Researcher: A tryptophan sits among the mostly nonpolar side chains of a helical site on our target, a YqaJ viral recombinase domain-containing protein from Bacilli.

The target sequence is: MSRNDVTRSLSDLVRKKLTNNCTFWAEEVELDFGKARIDFVGFKPFNIMQNGMNAAAIDKGTFSFYEVKSCMADFNSGHGKTFLGDENYLVCERSLAEELYQKGLLPNGVKVLVPNKARTGLIVAFDTSGSFGTWSRRTKSSSELLWNMISARVSNKVETVVCELLEPANES

The starting minibinder, 70 residues long, is: SAELRALAAELARLKDELYQLLFIREMHRVFSSDKNPDDTPYGRYLNAEIAATLAKIQATEDRIAEARRQ

The two are predicted to dock like this:
């Protein structure tokens, strides 16, 4: 398997998890004016079944951050280690997760997700989310995160949307 | 030529307008309390404006292609 194939396979599992568990999610979300980029961000509003969608549901909502790492070199690059969401996930193959654990390199404040044996979902291999007094407490406001998530979705799809809307007229 | 530069500027303006409309539509979809935000007066308005802007983009691209042939 190539490194690109590993990243694609892991990312597909993340997309499946986000689709099943979040109201809204986006890929390649930039923060701090492009100084940080998060591979995936999911959003779940708070208690909408009881209270509906409103400002409080958004302000109290949960943002989950996902960083996909294909190999040790990818992990060591220093990119994609922004774990400032309410829930923070490092997604990788089990062999990399075990290597990070043995070398004492697991980030604080995360859950490490690896594929299950059937590669149909992600399971927790390691959990540092509560260790050493570290809490998963985000510092970015809900409005900033949602704005950047919307921006990422629009930026990632502008050319696709243009092609799709223009191409059907040509084919008819 | 001055015509091609004017058409390129108009195309850039239209693409920026399209980006803004798409952004507003995503905001409407995320923040609306309606079950089907697209099937509301505001959602239908946004989709109509997006369609109109795409038509203007296509027309401007056609004019650029014609001007280049001349």
């Amino acid at each position: 398997m190539s490194r690109n194939d590993v990243t694609r396979s892991l990312s597909d599992l993340v997309r499946k998890k986000l689709t099943n568990n979040c109201t809204f999610w986006a890929e390649e979300v930039e923060l701090d004016f492009g100084k940080a980029r998060i591979d995936f961000v999911g959003f779940k509003p708070f208690n909408i079944m009881q209270n509906g969608m409103n400002a409080a549901a958004i302000d109290k909502g949960t943002f989950s951050f996902y960083e996909v790492k294909s190999c040790m070199a990818d992990f060591n690059s220093g990119h994609g280690k922004t774990f400032l969401g309410d829930e923070n996930y490092l997604v990788c193959e089990r062999s990399l997760a075990e290597e990070l654990y043995q070398k004492g390199l697991l980030p604080n404040g995360v859950k490490v997700l690896v594929p299950n044996k059937a590669r149909t979902g992600l399971i927790v291999a390691f959990d540092t989310s509560g260790s050493f007094g570290t809490w998963s407490r985000r510092t970015k406001s809900s409005s900033e995160l949602l704005w950047n998530m919307i921006s990422a979705r629009v930026s990632n799809k502008v050319e696709t949307v243009v092609c799709e809307l223009l191409e059907p007229a040509n084919e008819s | 030529s001055a015509e091609l530069r004017a058409l390129a500027a108009e195309l850039a303006r239209l693409k920026d307008e399209l980006y803004q409309l798409l952004f507003i539509r995503e905001m409407h979809r995320v923040f609306s309390s309606d079950k089907n935000p697209d099937d509301t007066p505001y959602g239908r308005y946004l989709n109509a404006e997006i369609a109109a802007t795409l038509a203007k983009i296509q027309a401007t691209e056609d004019r650029i292609a014609e001007a280049r042939r001349q």

Modeller: None of these binders has been made or tested; structures and binding effects alike are computed.

Researcher: Is the binder's V30I variant expected to keep, gain or lose binding?

Modeller: It is predicted to gain binding, and becomes the working design. The starting binder has no reliable placement on the target, whereas Ile30, on the binder's first helix, settles against target Phe24 and Ile150. Isoleucine is one carbon larger than valine and probably fills this hydrophobic patch better.

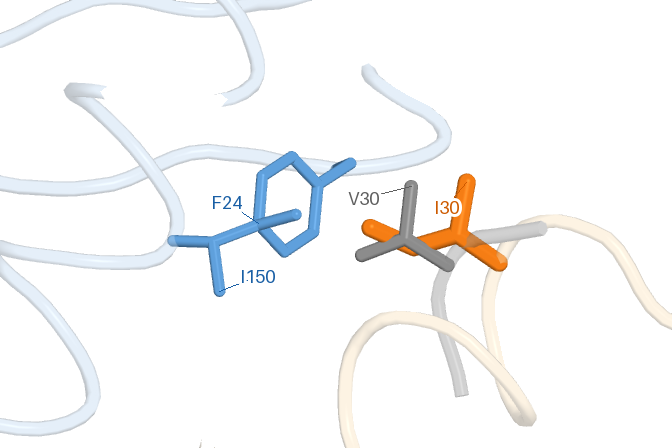
V30I beside target Phe24 and Ile150, with the old side chain gray, the new one orange and target residues blue. Each close-up shows one of several predicted models, with close polar atoms joined by dashes; the text goes by what most predictions agree on, which may be fewer bonds.

Researcher: Should I expect A12Q to leave binding intact, or change it?

Modeller: Expect it to stay about the same. Neither alanine nor glutamine makes a consistent contact with the target from this position. The working design keeps Ala12.

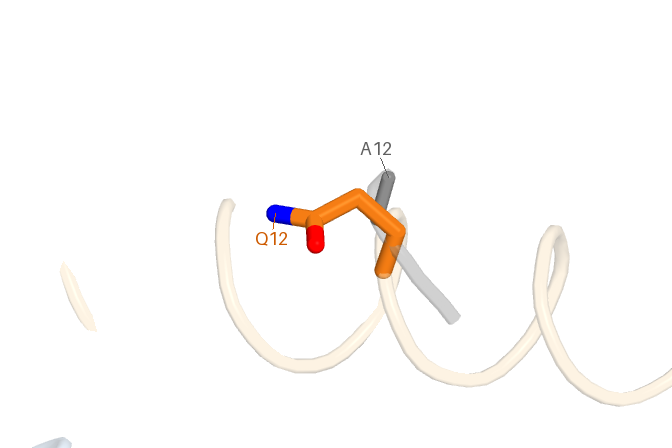
A12Q, with no target residue near enough to draw.

Researcher: Would E26Q with I30Q disrupt binding?

Modeller: Yes, predicted binding is severely disrupted. Binder Glu26 lies against target Ile150 and forms a salt bridge with target Arg153, while Ile30 covers the hydrophobic patch. With two glutamines, the binder has no dependable placement. Losing the charge, the nonpolar packing or both could be responsible.

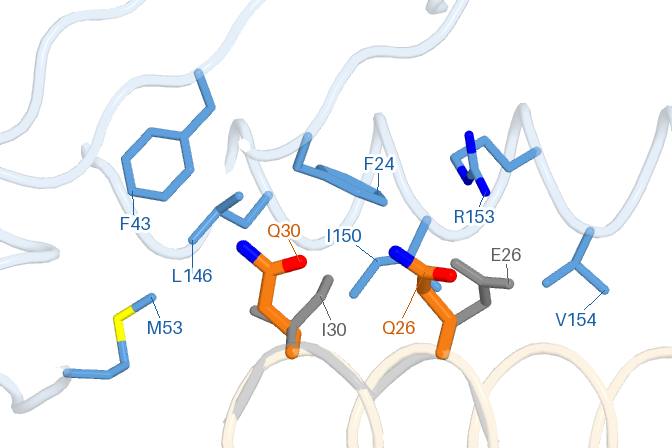
E26Q and I30Q laid onto the earlier pose, with target Phe24, Phe43, Met53, Leu146, Ile150, Arg153 and Val154.

Researcher: Does F23W with I30W retain, exceed or fall short of the working design's binding?

Modeller: It is predicted to fall short. Binder Phe23 nestles among target Trp147, Ile150, Ser151 and Val154, next to the patch under binder Ile30. The variant's position is uncertain. Tryptophan may be too bulky at either spot.

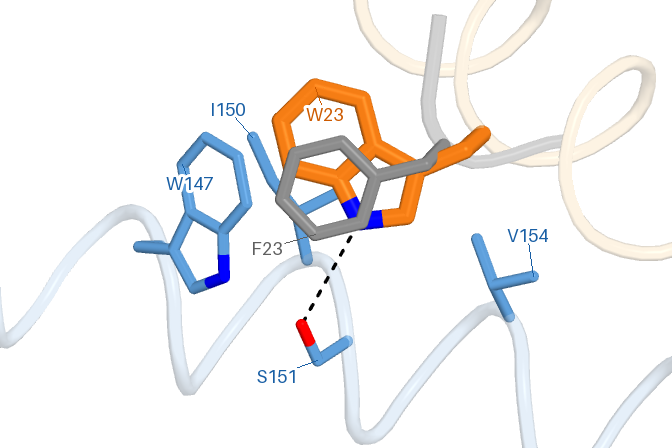
F23W with target Trp147, Ile150, Ser151 and Val154.

Researcher: Is Y19L with Q58I likely to keep, gain or lose binding?

Modeller: It is expected to lose binding. Binder Tyr19 hydrogen-bonds to target Ser151 and rests on target Val154 and Val158; Gln58, on the binder's second helix, meets target Leu165. Leucine lacks tyrosine's ring and hydroxyl, which may matter, but the variant has no reliable bound structure to inspect.

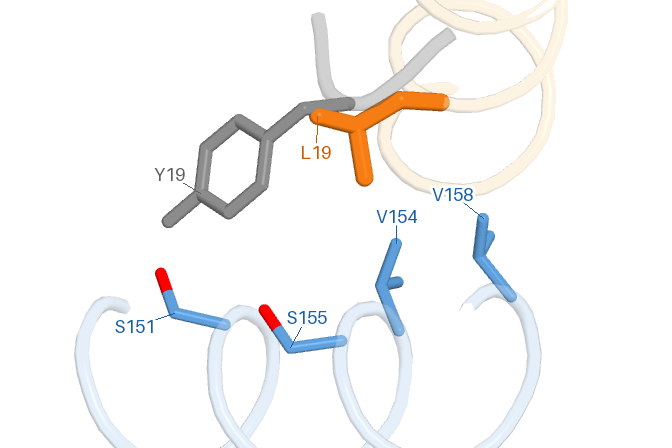
Y19L with target Ser151, Val154, Ser155 and Val158.

Researcher: Should E26F leave binding intact, or change it?

Modeller: The predicted change is much for the worse. Phenylalanine cannot replace glutamate's salt bridge to target Arg153, and the binder no longer finds a clear seat. This single substitution suggests that the position needs an acid, has little room for a ring, or both.

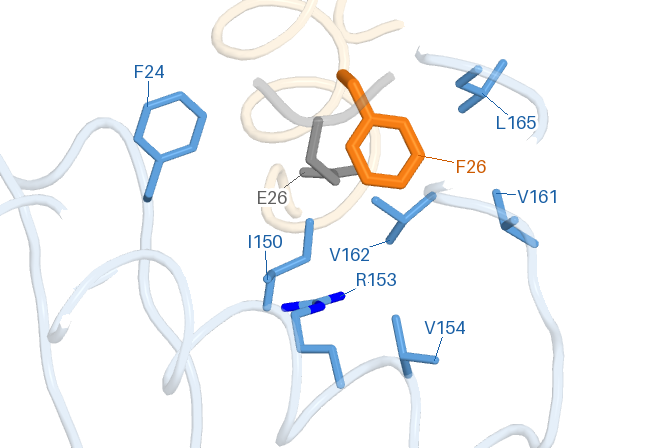
E26F with target Phe24, Ile150, Arg153, Val154, Val161, Val162 and Leu165.

Researcher: Would F23I with I57W disrupt binding?

Modeller: Yes, modelled binding weakens. The binder trades its flat ring beside target Trp147 for a branched chain, and its Ile57, which touches target Leu165, for something much larger. Either change of shape might fit poorly, but the new contacts cannot be assigned.

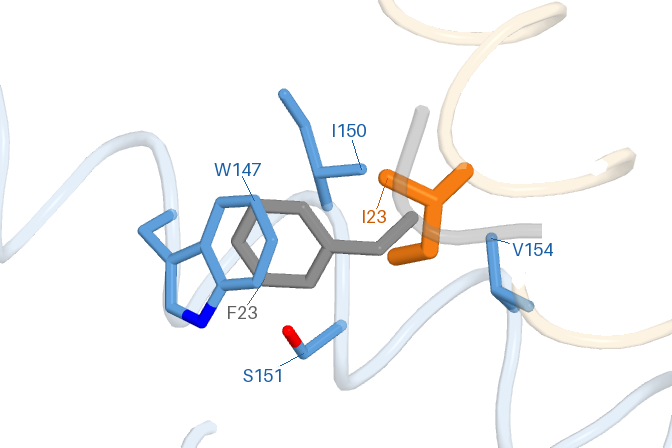
F23I with target Trp147, Ile150, Ser151 and Val154.

Researcher: Determine whether Y19W with E26Y retains, exceeds or falls short of the working design's binding.

Modeller: It falls far short in the prediction, with no trustworthy placement. The acid facing target Arg153 again gives way to a ring, which could suffice, judging by E26F. The effect of tryptophan where tyrosine meets target Val154 and Val158 cannot be separated out.

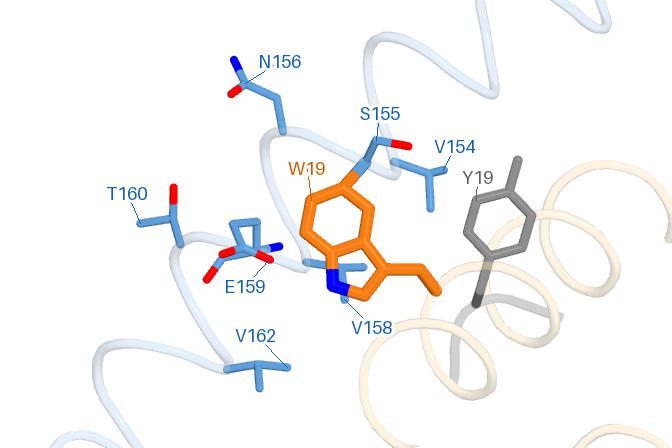
Y19W with target Val154, Ser155, Asn156, Val158, Glu159, Thr160 and Val162.

Researcher: Is L18W with F23E expected to keep, gain or lose binding?

Modeller: A large loss is expected. Binder Leu18 leans on target Val158, and binder Phe23 covers a mostly nonpolar surface. Burying a charge there is probably costly, and tryptophan could crowd the leucine's spot, though how this variant sits is unresolved.

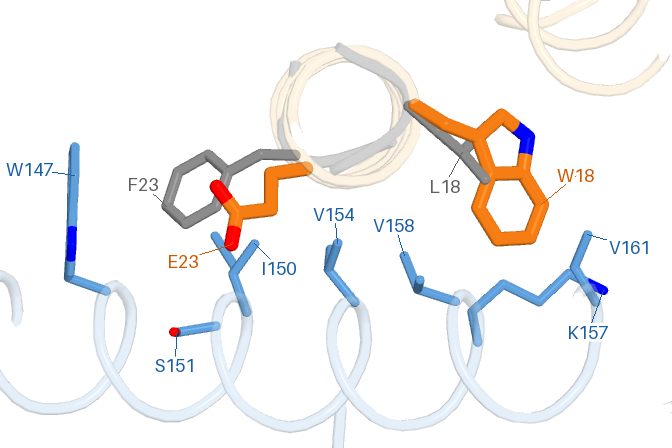
L18W and F23E laid onto the earlier pose, with target Trp147, Ile150, Ser151, Val154, Lys157, Val158 and Val161.

Researcher: Should I expect F23Y with L54V to leave binding intact, or change it?

Modeller: Expect a change for the worse. Tyrosine adds a hydroxyl to the ring beside target Trp147 and Ile150, while valine shortens the side chain that reaches target Val161. Either could hurt, and there is no dependable bound structure to tell them apart.

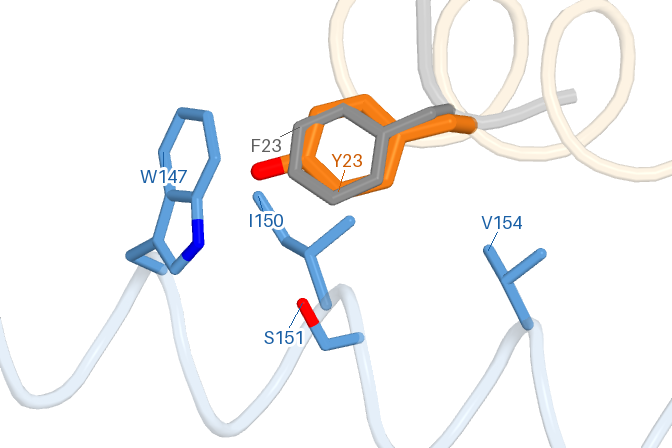
F23Y with target Trp147, Ile150, Ser151 and Val154.

Researcher: Would K15A with L54E disrupt binding?

Modeller: No, predicted binding is greatly enhanced, and both join V30I in the working design. Binder Ala15 touches target Val162, as the lysine does. Binder Glu54 only grazes target Lys157 and Val161, replacing leucine's firmer contact with that valine. Binder Tyr19 picks up target Ser155, binder Ile57 moves onto target Val161 and Val162, and target Leu165 loses touch with binder Ile57 and Gln58. Alanine may let the helices settle differently, and glutamate may suit the target's nearby lysine, but neither can take sole credit.

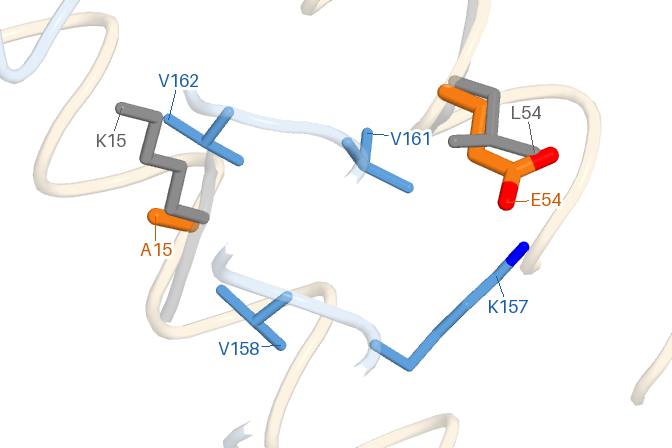
K15A and L54E, with the earlier binder laid onto the variant's pose, beside target Lys157, Val158, Val161 and Val162.

Researcher: Does Y19G retain, exceed or fall short of that design's binding?

Modeller: It is predicted to fall far short. Binder Tyr19 spans target Val154, Ser155 and Val158, and with glycine the binder has no secure placement. Removing the side chain probably leaves that surface uncovered, and glycine may also loosen the binder's helix.

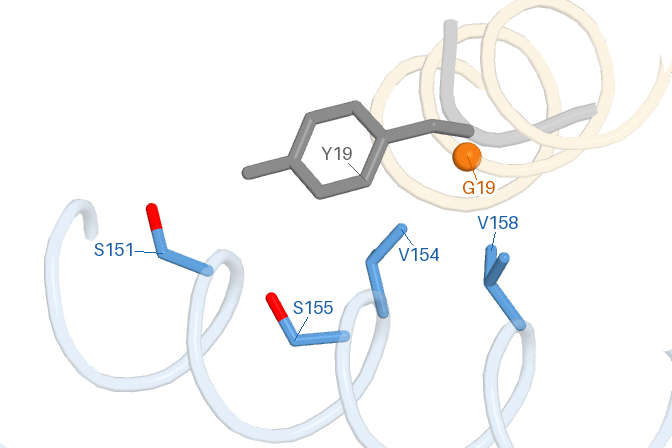
Y19G laid onto the earlier pose, with target Ser151, Val154, Ser155 and Val158.

Researcher: Is L18F with L22F expected to keep, gain or lose binding?

Modeller: It is expected to lose a great deal. Binder Phe18 keeps leucine's contacts with target Val158 and Val161 and adds Lys157; binder Phe22 still meets target Val154 and Lys157. Binder Glu61 gains a hydrogen bond to the backbone of target Glu164, but binder Ala15 and Tyr19 lose target Val162 and Ser155, respectively. The larger rings may nudge their neighbours out of place.

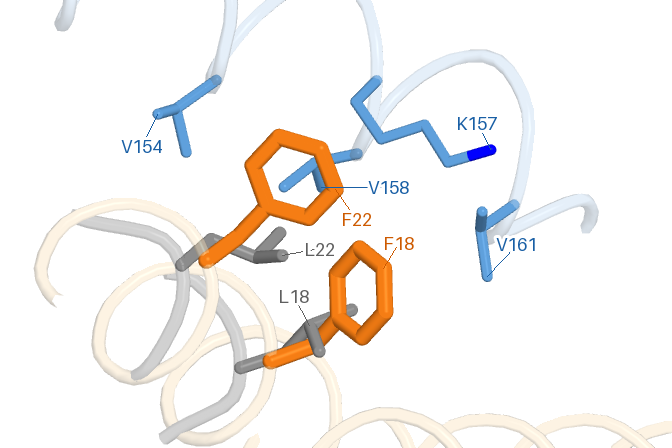
L18F and L22F with target Val154, Lys157, Val158 and Val161.

Researcher: Should L11S leave binding intact, or change it?

Modeller: Computed binding changes sharply for the worse. Binder Leu11 rests against target Val162, whereas serine makes no lasting contact. Binder Ala15 also loses that valine, binder Ile57 leaves target Val161 and Val162, and binder Ile57 and Gln58 return to target Leu165. The leucine seems to anchor this end of the interface.

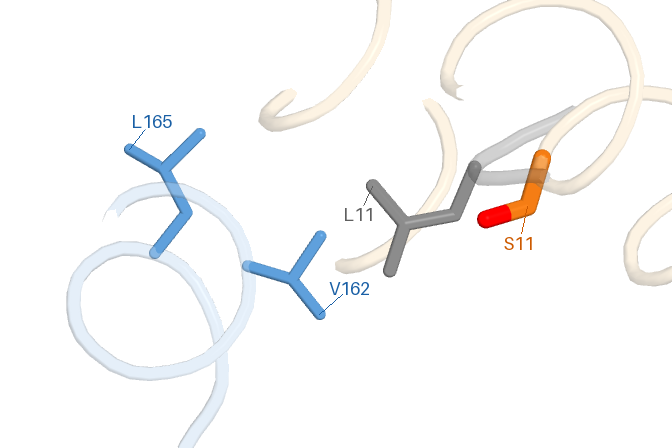
L11S with target Val162 and Leu165.

Researcher: Would E26D with F31M disrupt binding?

Modeller: No, the pair enhances predicted binding and enters the working design. Binder Asp26 keeps the salt bridge to target Arg153 and the contact with target Ile150, and adds target Phe24. Binder Phe31 lies against target Ile58 and Leu146, while its replacement merely brushes target Met53 and Ile58. Binder Ile30 now reaches target Leu146, though binder Ala15 slips off target Val162. A shorter acid, a flexible methionine or both may allow a snugger fit around the isoleucine.

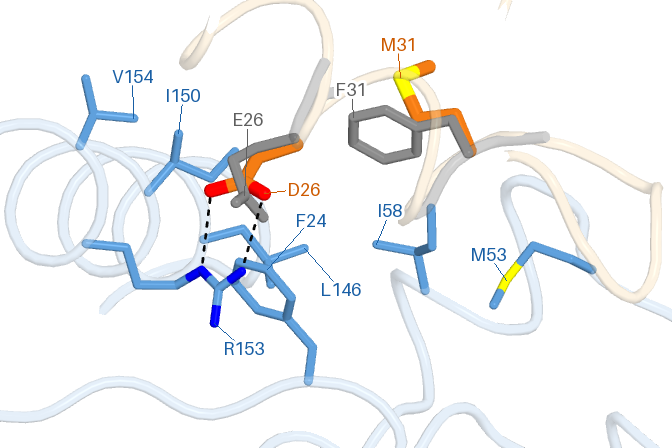
E26D and F31M with target Phe24, Met53, Ile58, Leu146, Ile150, Arg153 and Val154.

Researcher: Determine whether F23V with R68H retains, exceeds or falls short of the working design's binding.

Modeller: Its modelled binding falls short. Binder Val23 still meets target Trp147 and Ile150 but exchanges Ser151 for Val154, and binder Met27 loses target Ile150. Neither side chain at binder position 68 steadily engages the target, so the missing ring is the likelier cause.

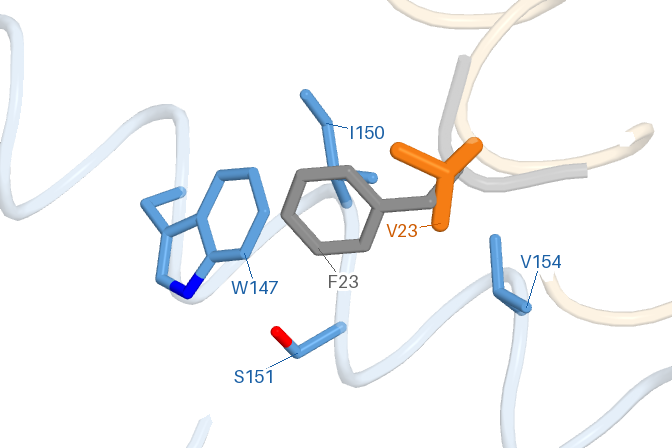
F23V with target Trp147, Ile150, Ser151 and Val154.

Researcher: Is I30R with M31F expected to keep, gain or lose binding?

Modeller: A heavy loss is predicted, with no clear bound position. Arginine brings a charge to where binder Ile30 covers target Phe24, Leu146 and Ile150, probably a poor match. Restoring phenylalanine in place of the lightly engaged methionine may also contribute.

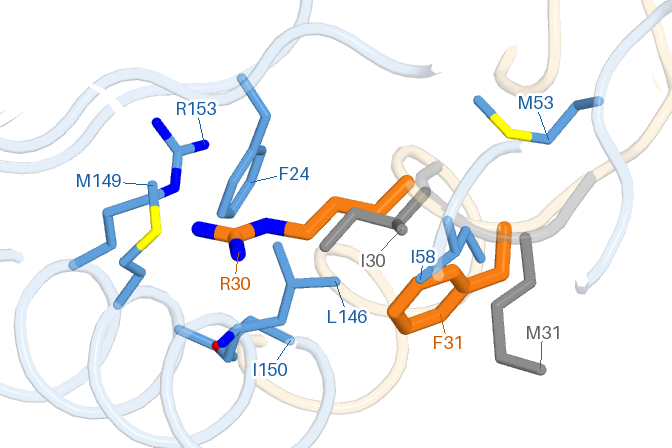
I30R and M31F laid onto the earlier pose, with target Phe24, Met53, Ile58, Leu146, Met149, Ile150 and Arg153.

Researcher: Should I expect A15R to leave binding intact, or change it?

Modeller: Expect it to become much worse. Binder Ala15 just skims target Val158 and Val162, and the arginine variant cannot be placed reliably. A long, positive side chain probably fits badly beside these valines, consistent with the gain in the trial that removes lysine here.

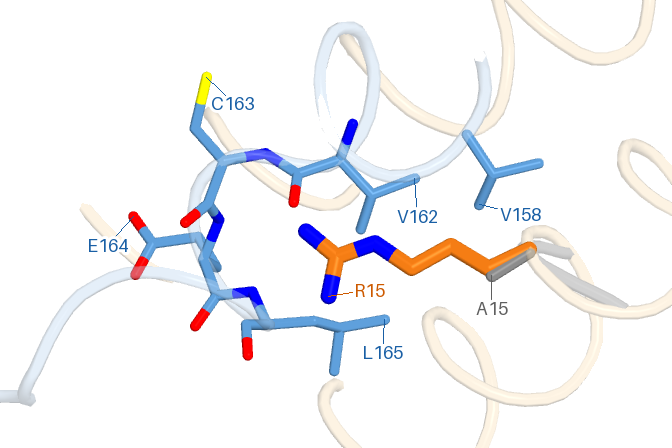
A15R laid onto the earlier pose, with target Val158, Val162, Cys163, Glu164 and Leu165.

Researcher: Which design ranks best overall?

Modeller: The one carrying K15A, E26D, V30I, F31M and L54E. Its predicted binding is far better than the starting binder's, and its interface is modelled with confidence.

Its sequence is: SAELRALAAELARLADELYQLLFIRDMHRIMSSDKNPDDTPYGRYLNAEIAATEAKIQATEDRIAEARRQ

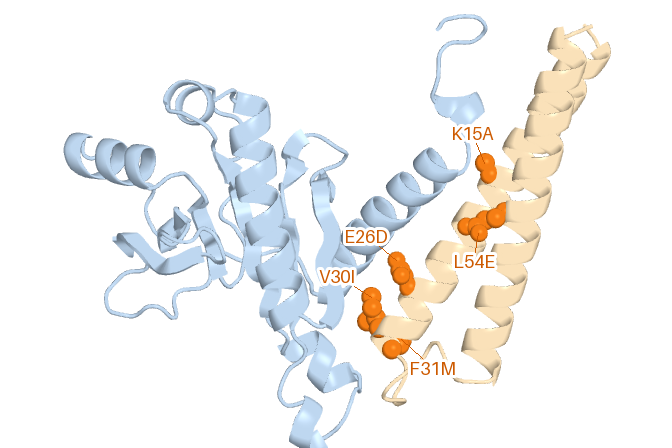
The whole final complex, with the target pale blue, the binder pale orange and side chains that differ from the start as orange spheres.

Researcher: What does this target want from a binder?

Modeller: The predictions favor a closely fitted, largely nonpolar stripe along the binder's first helix. Single substitutions support Leu11 against target Val162, a small residue at position 15, Tyr19 across target Val154, Ser155 and Val158, and Ile30 on the patch around target Phe24 and Ile150. Paired substitutions suggest, less firmly, leucines at binder positions 18 and 22 and Phe23 beside target Trp147.

They also favor acids opposite the target's positive charges. In the best design, binder Asp26 and Glu54 form salt bridges with target Arg153 and Lys157, respectively, though neither substitution is assessed alone. On the second helix, binder Ile57 covers target Val161 and Val162, and binder Glu61 hydrogen-bonds to the backbone of target Cys163.

On the binder, the predictions argue against stripping the side chain down at 11 or 19, a long positive residue at 15, and a ring in place of the acid at 26. More tentatively, they discourage extra bulk at 18, 22, 23 or 30, smaller branched residues at 23, and polar or charged groups at 23 or 30.